# Designing a minibinder against a Tubby C-terminal domain-containing protein

Exposed hydrophobic side chains lying beside lysines and arginines pose a double problem: a binder has to cover the nonpolar surface while leaving the positive charges either solvated or paired. A helical minibinder of 67 residues faced such a site on a Tubby C-terminal domain-containing protein from the Terrabacteria group.

Target sequence: MKTFTYTQPVAIESTEVIHVLNGAGEVSSTVQRIYTNGLKKAFDRTMDYRYFVRFDASDVDGQPLFTCKKMSRRGRVHFRGKDFVTGKDYMIAYDGWQIMIPDLIITDGEQKITLNKEMEDWSVFLLNEQPIARWQAVFRDTYFDITLQIEETSPIQQEAFFIAIGQAVLFVGA

Starting binder sequence: HPLILTPMERELSEMALAFLRTVYPGEDASMESVARMVLDMSEEDKEEAYMPLKDFAEMVREKARRQ

Co-folded model of the target and the binder:
């Protein structure tokens, strides 16, 4: 199991660059909340900073790895992901029409990953009902300690996928 | 250089200006500065912002009528 850790400020609107550490304690990637326009951020204040949600993850050389963006159209919320290495596009949506069931489906059109969202425990990514990764945020007064663990058997080993989705869907999306 | 706005971009800019003046009264927002920010938004982001800003503008009008 591969472990990645990072620190997220309590302020969900923070655009601070976050350095993701691998199991050796080395920076392996970065993730950052993106507001492309000052008006978007200003408006988002009255929406609890949850209306314009985009996170970009990059490698240590600044090359893009993955992006996750919240999409809203007349109340139906979903997210789009883009893997810049493979070129794959993902759709992330709540499973069914039930607001009180927090599970999400992540799909590239061929495979379906279920995301079991938890608030005070590990959120789990499942492929064919098998855990492939898990994500947890632990509150530390002025910041969150976040841990991602990827199973060695996961077909997705790039942490940027899980971290960008984790930030957009689990941390802010909640 | 002149700012060329579609009817939707003009409406969005007017609503955004009213929003900024209401929520951030210490900011010296102008129609020109707001229109530049609206023109910088993607078409998708403009579409997503339209209804919440329209709802806000209607809420402000409702409050003004009750005063």
């Amino acid at each position: 199991m591969k472990t990645f850790t990072y620190t997220q400020p309590v302020a969900i609107e923070s655009t601070e660059v976050i350095h993701v550490l691998n199991g050796a304690g080395e920076v392996s990637s970065t993730v950052q909340r993106i507001y492309t326009n000052g008006l978007k951020k200003a408006f988002d204040r009255t929406m609890d900073y949850r209306y314009f949600v985009r996170f970009d993850a990059s490698d240590v050389d600044g090359q893009p790895l993955f992006t996750c963006k919240k999409m809203s159209r007349r109340g139906r919320v979903h997210f789009r992901g883009k893997d810049f290495v493979t070129g794959k596009d993902y759709m992330i949506a709540y499973d069914g029409w039930q607001i009180m069931i927090p599970d999400l489906i992540i799909t590239d059109g061929e495979q379906k990953i279920t995301l079991n969202k938890e608030m005070e425990d590990w959120s789990v990514f499942l492929l064919n009902e098998q855990p492939i990764a898990r994500w947890q945020a632990v509150f530390r007064d002025t910041y969150f300690d976040i841990t991602l663990q990827i199973e060695e058997t996961s077909p997705i080993q790039q942490e940027a996928f899980f971290i960008a989705i984790g930030q957009a869907v689990l941390f802010v999306g909640a | 250089h002149p700012l060329i706005l579609t009817p939707m971009e003009r409406e969005l800019s007017e609503m955004a200006l009213a929003f900024l003046r209401t929520v951030y009264p210490g900011e010296d927002a102008s129609m020109e500065s707001v229109a530049r920010m609206v023109l910088d938004m993607s078409e998708e982001d403009k579409e997503e912002a339209y209804m919440p800003l329209k709802d806000f503008a209607e809420m402000v009008r409702e409050k003004a009528r009750r005063q």

In the starting model, the binder's Ala16, Phe19, Leu20 and Val23, all in helix 1, lay against a target helix bearing Leu39, Ala42, Phe43 and Thr46. Binder helix 3 presented acidic residues to the target's Lys40 and Lys69. Each mutant was compared with the parent sequence, meaning the best design up to that point. All structures and effects described here were computed from models of the interface, and none was measured.

1. Glu48 to Asp, in binder helix 3, was predicted to be neutral. Both residues hydrogen-bonded through their backbone to the target's Tyr51, and the aspartate also touched Phe52 and formed salt bridges with Lys69 and Arg73. The contacts did not explain why these additions brought no benefit, and the starting design remained the parent sequence.

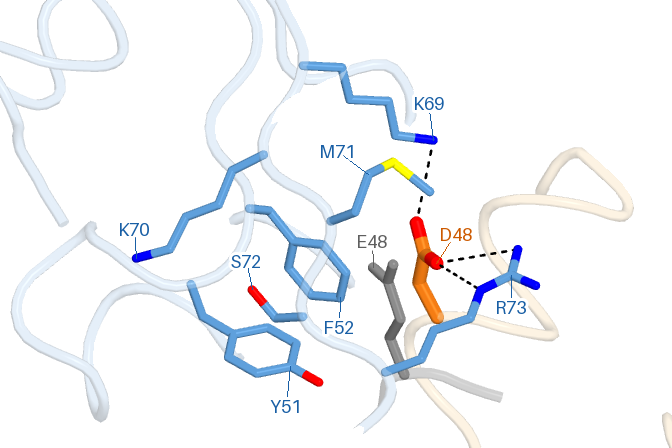
Binder Glu48 to Asp, with the old side chain in gray, the new one in orange, and target residues including Tyr51, Phe52, Lys69 and Arg73 in blue. In every panel, a dashed line is a polar contact in that particular model; the text follows the consensus of the predictions, so the two can differ.

2. Glu44 to Phe, also in helix 3, was predicted to weaken binding. The glutamate had formed a salt bridge with the target's Lys69, which an uncharged aromatic ring cannot do. That loss was a plausible cause, although the mutant could not be placed reliably on the target. Glu44 was kept.

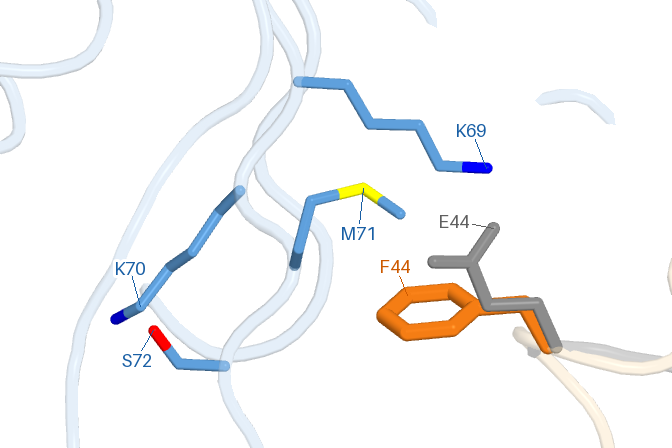
Binder Glu44 to Phe, near target Lys69, Lys70, Met71 and Ser72.

3. Tyr24 to Glu and Met41 to Arg, both in binder loops, together reduced predicted binding. Tyr24 had rested against the target's Ala42 and Arg45 and hydrogen-bonded to the Ala42 backbone, while Met41 had contacted Asn37 and Lys40. No trustworthy complex emerged for the mutant. Charged groups may have suited these packing roles poorly, but the two effects could not be separated, and both mutations were dropped.

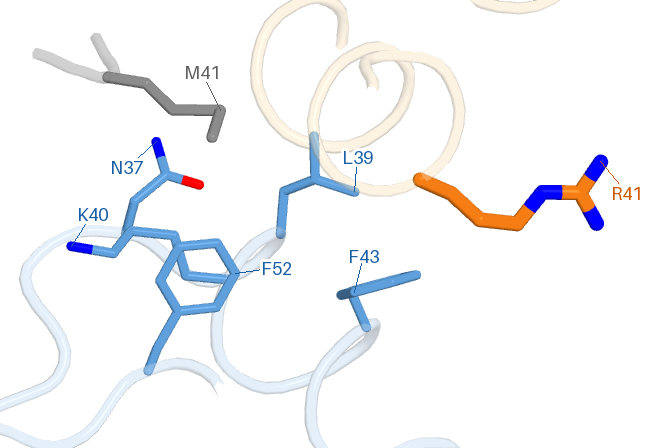
Binder Met41 to Arg, with the mutant laid onto the earlier design's pose near target Asn37, Leu39 and Lys40.

4. Met51 to Gln, in helix 3, was predicted to improve binding. Either side chain only grazed the target's Arg74. Elsewhere, binder Glu48 gained a salt bridge to target Lys40, while binder Met37 lost its backbone hydrogen bond to Asn37 and binder Leu53 lost contact with Phe43. A polar amide may have suited this edge of the interface, though the local contacts offered no clear explanation. This mutant became the parent sequence.

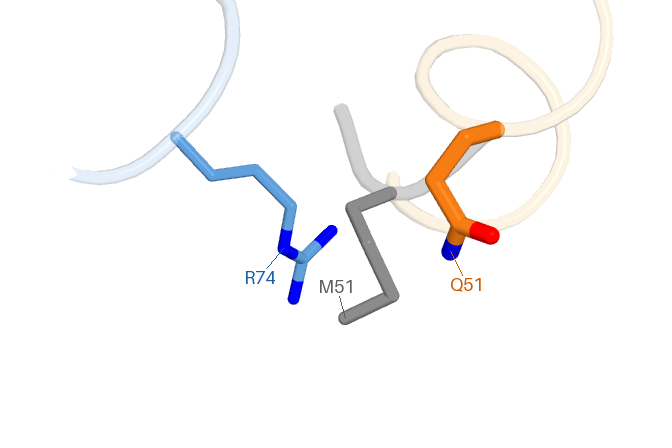
Binder Met51 to Gln, beside target Arg74.

5. Ala16 to Leu in helix 1, combined with Asp45 to Phe in helix 3, was predicted to impair binding severely. Ala16 had sat against the target's Leu39, and Asp45 had made a hydrogen bond to Thr36 and a salt bridge to Lys40. The mutant had no dependable binding orientation, so crowding at position 16 and lost polar bonds at position 45 both remained possible causes. Neither mutation was retained.

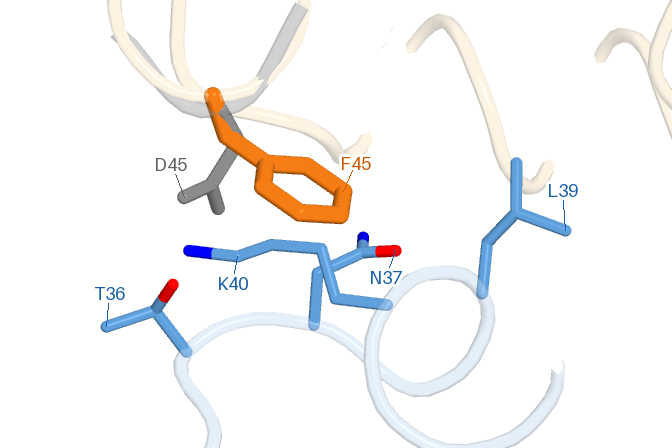
Binder Asp45 to Phe, with the mutant superimposed on the earlier design's pose near target Thr36, Asn37 and Lys40.

6. Met41 to Gly, together with Gln51 back to Met, was inferior by the score. Met41 had leaned on the target's Asn37, which glycine scarcely reached, and position 51 stayed at the fringe of Arg74. Binder Met37 and Asp45 picked up contacts with Asn37, evidently without compensating. Because undoing the favorable mutation at position 51 could account for the decline, the cost of glycine itself was uncertain. The parent sequence stood.

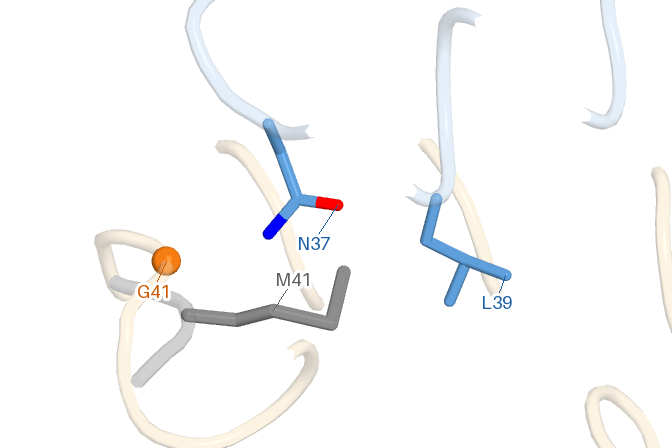
Binder Met41 to Gly, next to target Asn37 and Leu39.

7. With Asp45 to Gln and Gln51 to Asp, both in helix 3, predicted binding was greatly reduced. Asp45 had engaged the target's Thr36 and Lys40, and a neutral glutamine could not preserve the salt bridge. The pair left the binder's net charge the same, suggesting that the location of the carboxylate mattered. However, the modelled complex was unreliable and neither mutation was tested alone. Both were discarded.

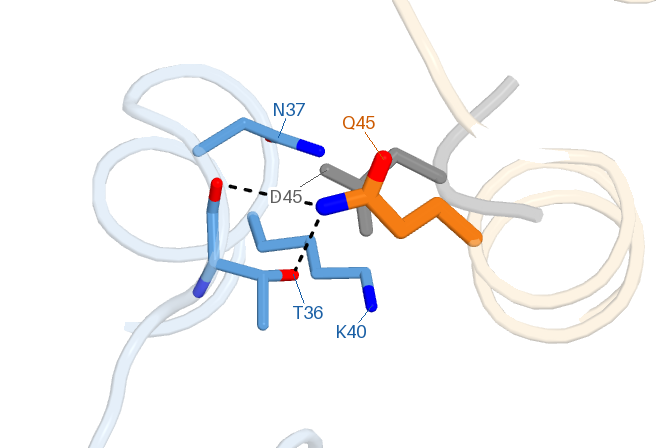
Binder Asp45 to Gln, with target Thr36, Asn37 and Lys40.

8. Glu48 to Phe was predicted to be deleterious. In this parent sequence, the glutamate formed salt bridges with the target's Lys40, Lys69 and Arg73. The phenylalanine instead lay against Tyr51, Phe52 and Ser72, with a backbone hydrogen bond to Tyr51, and several neighboring contacts rearranged. Aromatic packing apparently did not repay the loss of a negative charge among these basic residues, and the mutation was rejected.

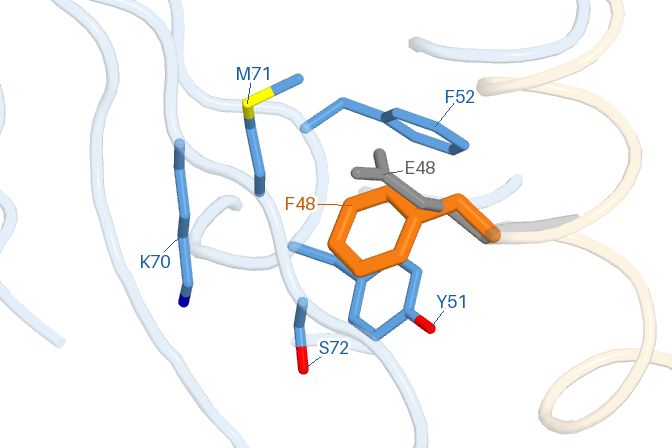
Binder Glu48 to Phe, with the old binder laid onto the new pose near target Tyr51, Phe52 and Ser72.

9. Asp40 to Asn in helix 2, paired with Glu48 to Asp, was predicted to strengthen binding greatly. Binder position 40 made no persistent target contact before or after. Asp48 kept the salt bridges to the target's Lys40 and Lys69, gave up the one to Arg73, and settled against Lys40 and Phe52. Binder Met41 and Leu53 also gained contact with target Leu39. The shorter acid may have allowed a closer fit, but it had been neutral alone in the starting design, so the credit belonged to the pair. Both mutations entered the parent sequence.

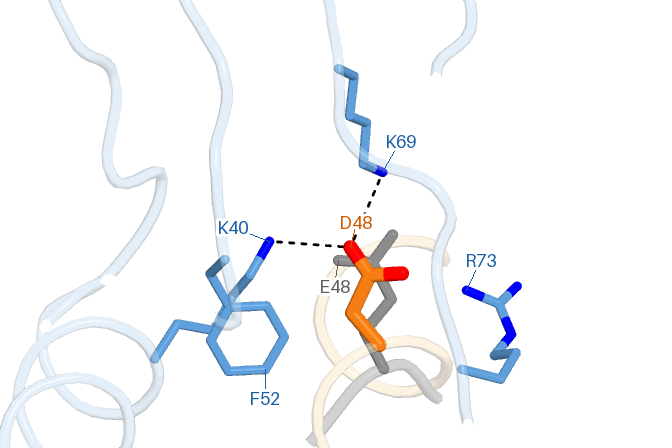
Binder Glu48 to Asp, among target Lys40, Phe52, Lys69 and Arg73.

10. Asp55 to Pro, in helix 3, was far inferior by the score. The salt bridge to the target's Arg74 disappeared, and more distant contacts went with it, as binder Val23, Asp48 and Leu53 lost their packing against Thr46, Lys40 and Leu39, respectively. Proline lacks the backbone amide hydrogen that helical hydrogen bonding requires, so a distorted helix was a reasonable explanation for such widespread losses. Asp55 stayed.

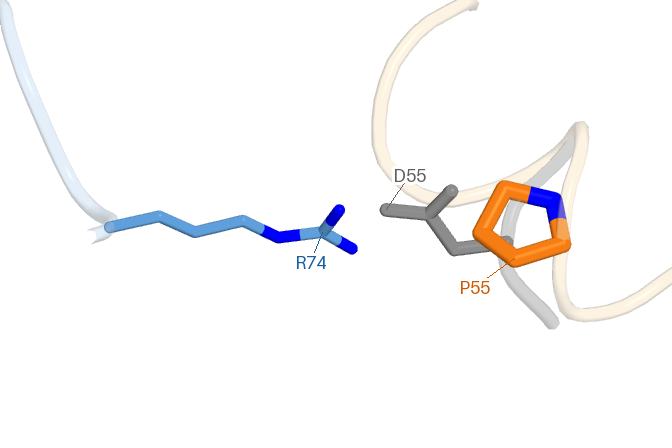
Binder Asp55 to Pro, near target Arg74.

11. Ala16 to Ile and Phe19 to Leu, both in helix 1, were together predicted to weaken binding sharply. Ala16 had touched the target's Leu39, while the Phe19 ring had spanned Ala42, Phe43 and Thr46. The branched isoleucine may have been too bulky, or the leucine too small to cover that surface, but the mutant's placement was too uncertain to tell. The parent sequence was retained.

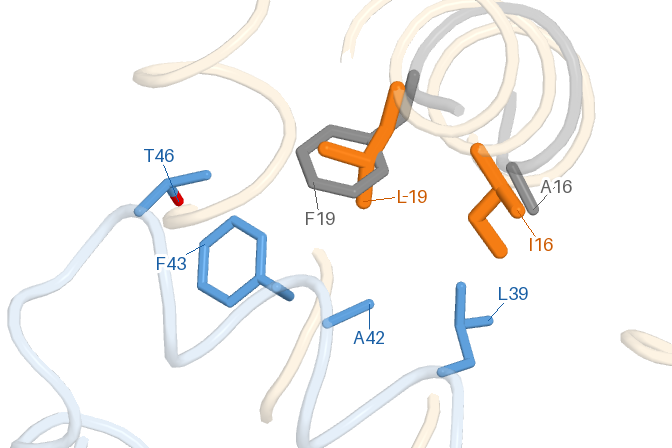
Binder Phe19 to Leu and Ala16 to Ile, facing target Leu39, Ala42, Phe43 and Thr46.

12. Ala49 to Leu, in helix 3, was predicted to be beneficial. Alanine had hardly reached the target's Phe52, whereas leucine nestled against Leu39, Lys40 and Phe52, although binder Leu53 lost its contact with Leu39. The larger side chain probably filled spare room between the hydrophobic residues and the aliphatic stem of the lysine. The mutation was carried forward into the parent sequence.

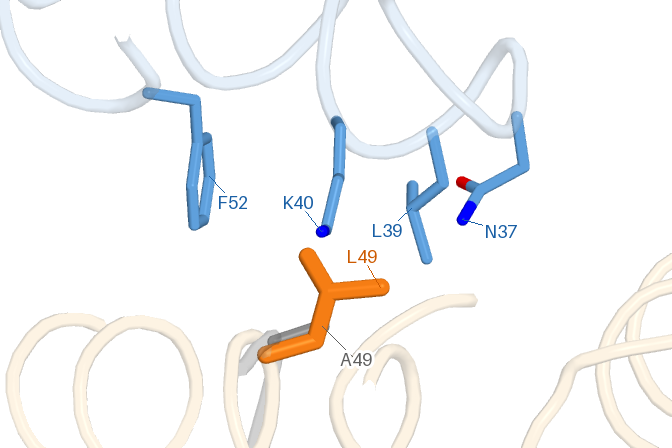
Binder Ala49 to Leu, with target Asn37, Leu39, Lys40 and Phe52.

13. Tyr24 to Ala, with Asp48 back to Glu, was predicted to impair binding. Alanine lost the tyrosine's hydrogen bond and packing at the target's Ala42 and only brushed Arg45. Glu48 kept the same contacts as the aspartate, including salt bridges to Lys40 and Lys69. This pointed to the missing tyrosine as the likelier cause, though the longer acid could have contributed. Neither mutation was adopted.

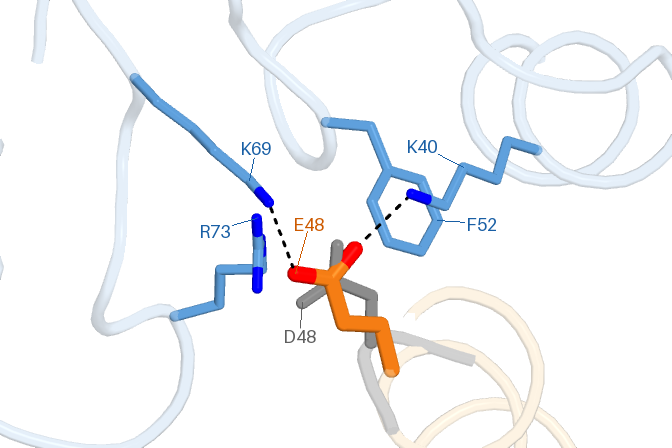
Binder Asp48 to Glu, beside target Lys40, Phe52, Lys69 and Arg73.

14. For Phe19 to Val combined with Met41 to Gln, predicted binding was much reduced. Phe19 had covered the target's Ala42, Phe43 and Thr46, and loop residue Met41 had touched Asn37 and Leu39. The mutant yielded no convincing complex. A smaller side chain at one position and a more polar one at the other probably eroded the hydrophobic contact, in unknown proportions. Both mutations were set aside.

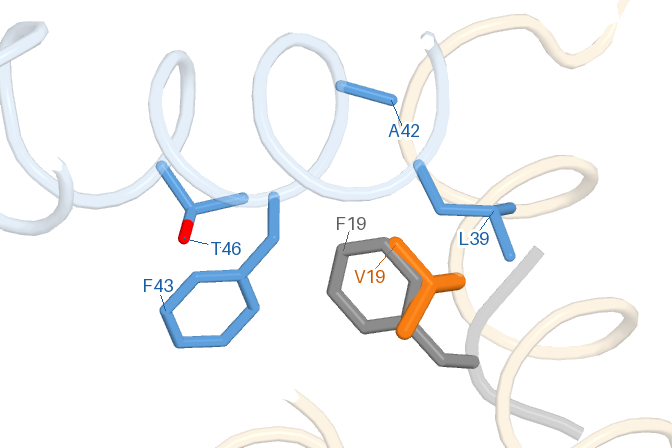
Binder Phe19 to Val, opposite target Leu39, Ala42, Phe43 and Thr46.

15. Asp55 to Gly left predicted binding essentially unchanged. The aspartate had lain against the target's Arg74 and formed a salt bridge with it, whereas glycine made no lasting contact. That peripheral bridge therefore appeared dispensable, supporting the inference that proline had acted mainly through the backbone. The parent sequence kept Asp55.

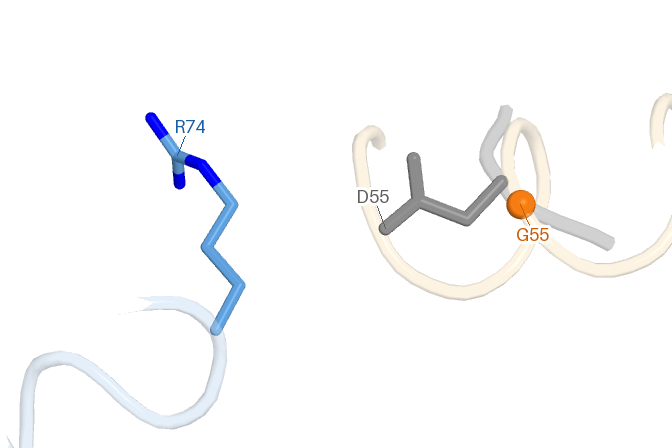
Binder Asp55 to Gly, near target Arg74.

The best design overall was mutant 12, which carried Asp40 to Asn, Glu48 to Asp, Ala49 to Leu and Met51 to Gln. It was far superior to the starting design by the score, and its interface was modelled with confidence.

Final binder sequence: HPLILTPMERELSEMALAFLRTVYPGEDASMESVARMVLNMSEEDKEDLYQPLKDFAEMVREKARRQ

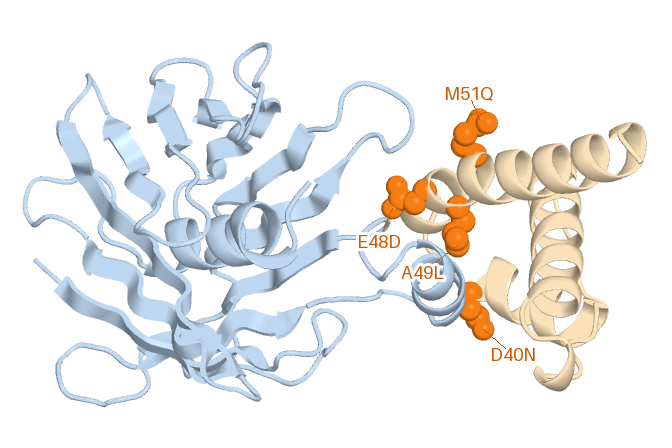
The whole final complex, with the target in pale blue, the binder in pale orange, and side chains that differ from the start as orange spheres.

The predictions favored a binder that covered the target's helix with nonpolar side chains of suitable size. The binder's Phe19 lay across Ala42, Phe43 and Thr46, its Tyr24 combined ring packing with a hydrogen bond to the target backbone, and its Leu49 reached Leu39 and Phe52. A small Ala16, together with Leu20, Met37 and Met41, surrounded target Leu39. Binder Val23, Pro52 and Leu53 extended this surface, although they were never varied.

Beside that patch, the predictions favored acids facing the target's Lys40 and Lys69, namely Glu44, Asp45 and Asp48, the last in company with Asn40. Glutamine was preferred to methionine at binder position 51, while position 55 could do without its charge. The choices to avoid were phenylalanine in place of the acids at 44 and 48, and proline at 55 within helix 3. Enlarging Ala16, shrinking Phe19, and replacing Tyr24, Met41 or Asp45 were also disfavored, though only on the evidence of paired mutations.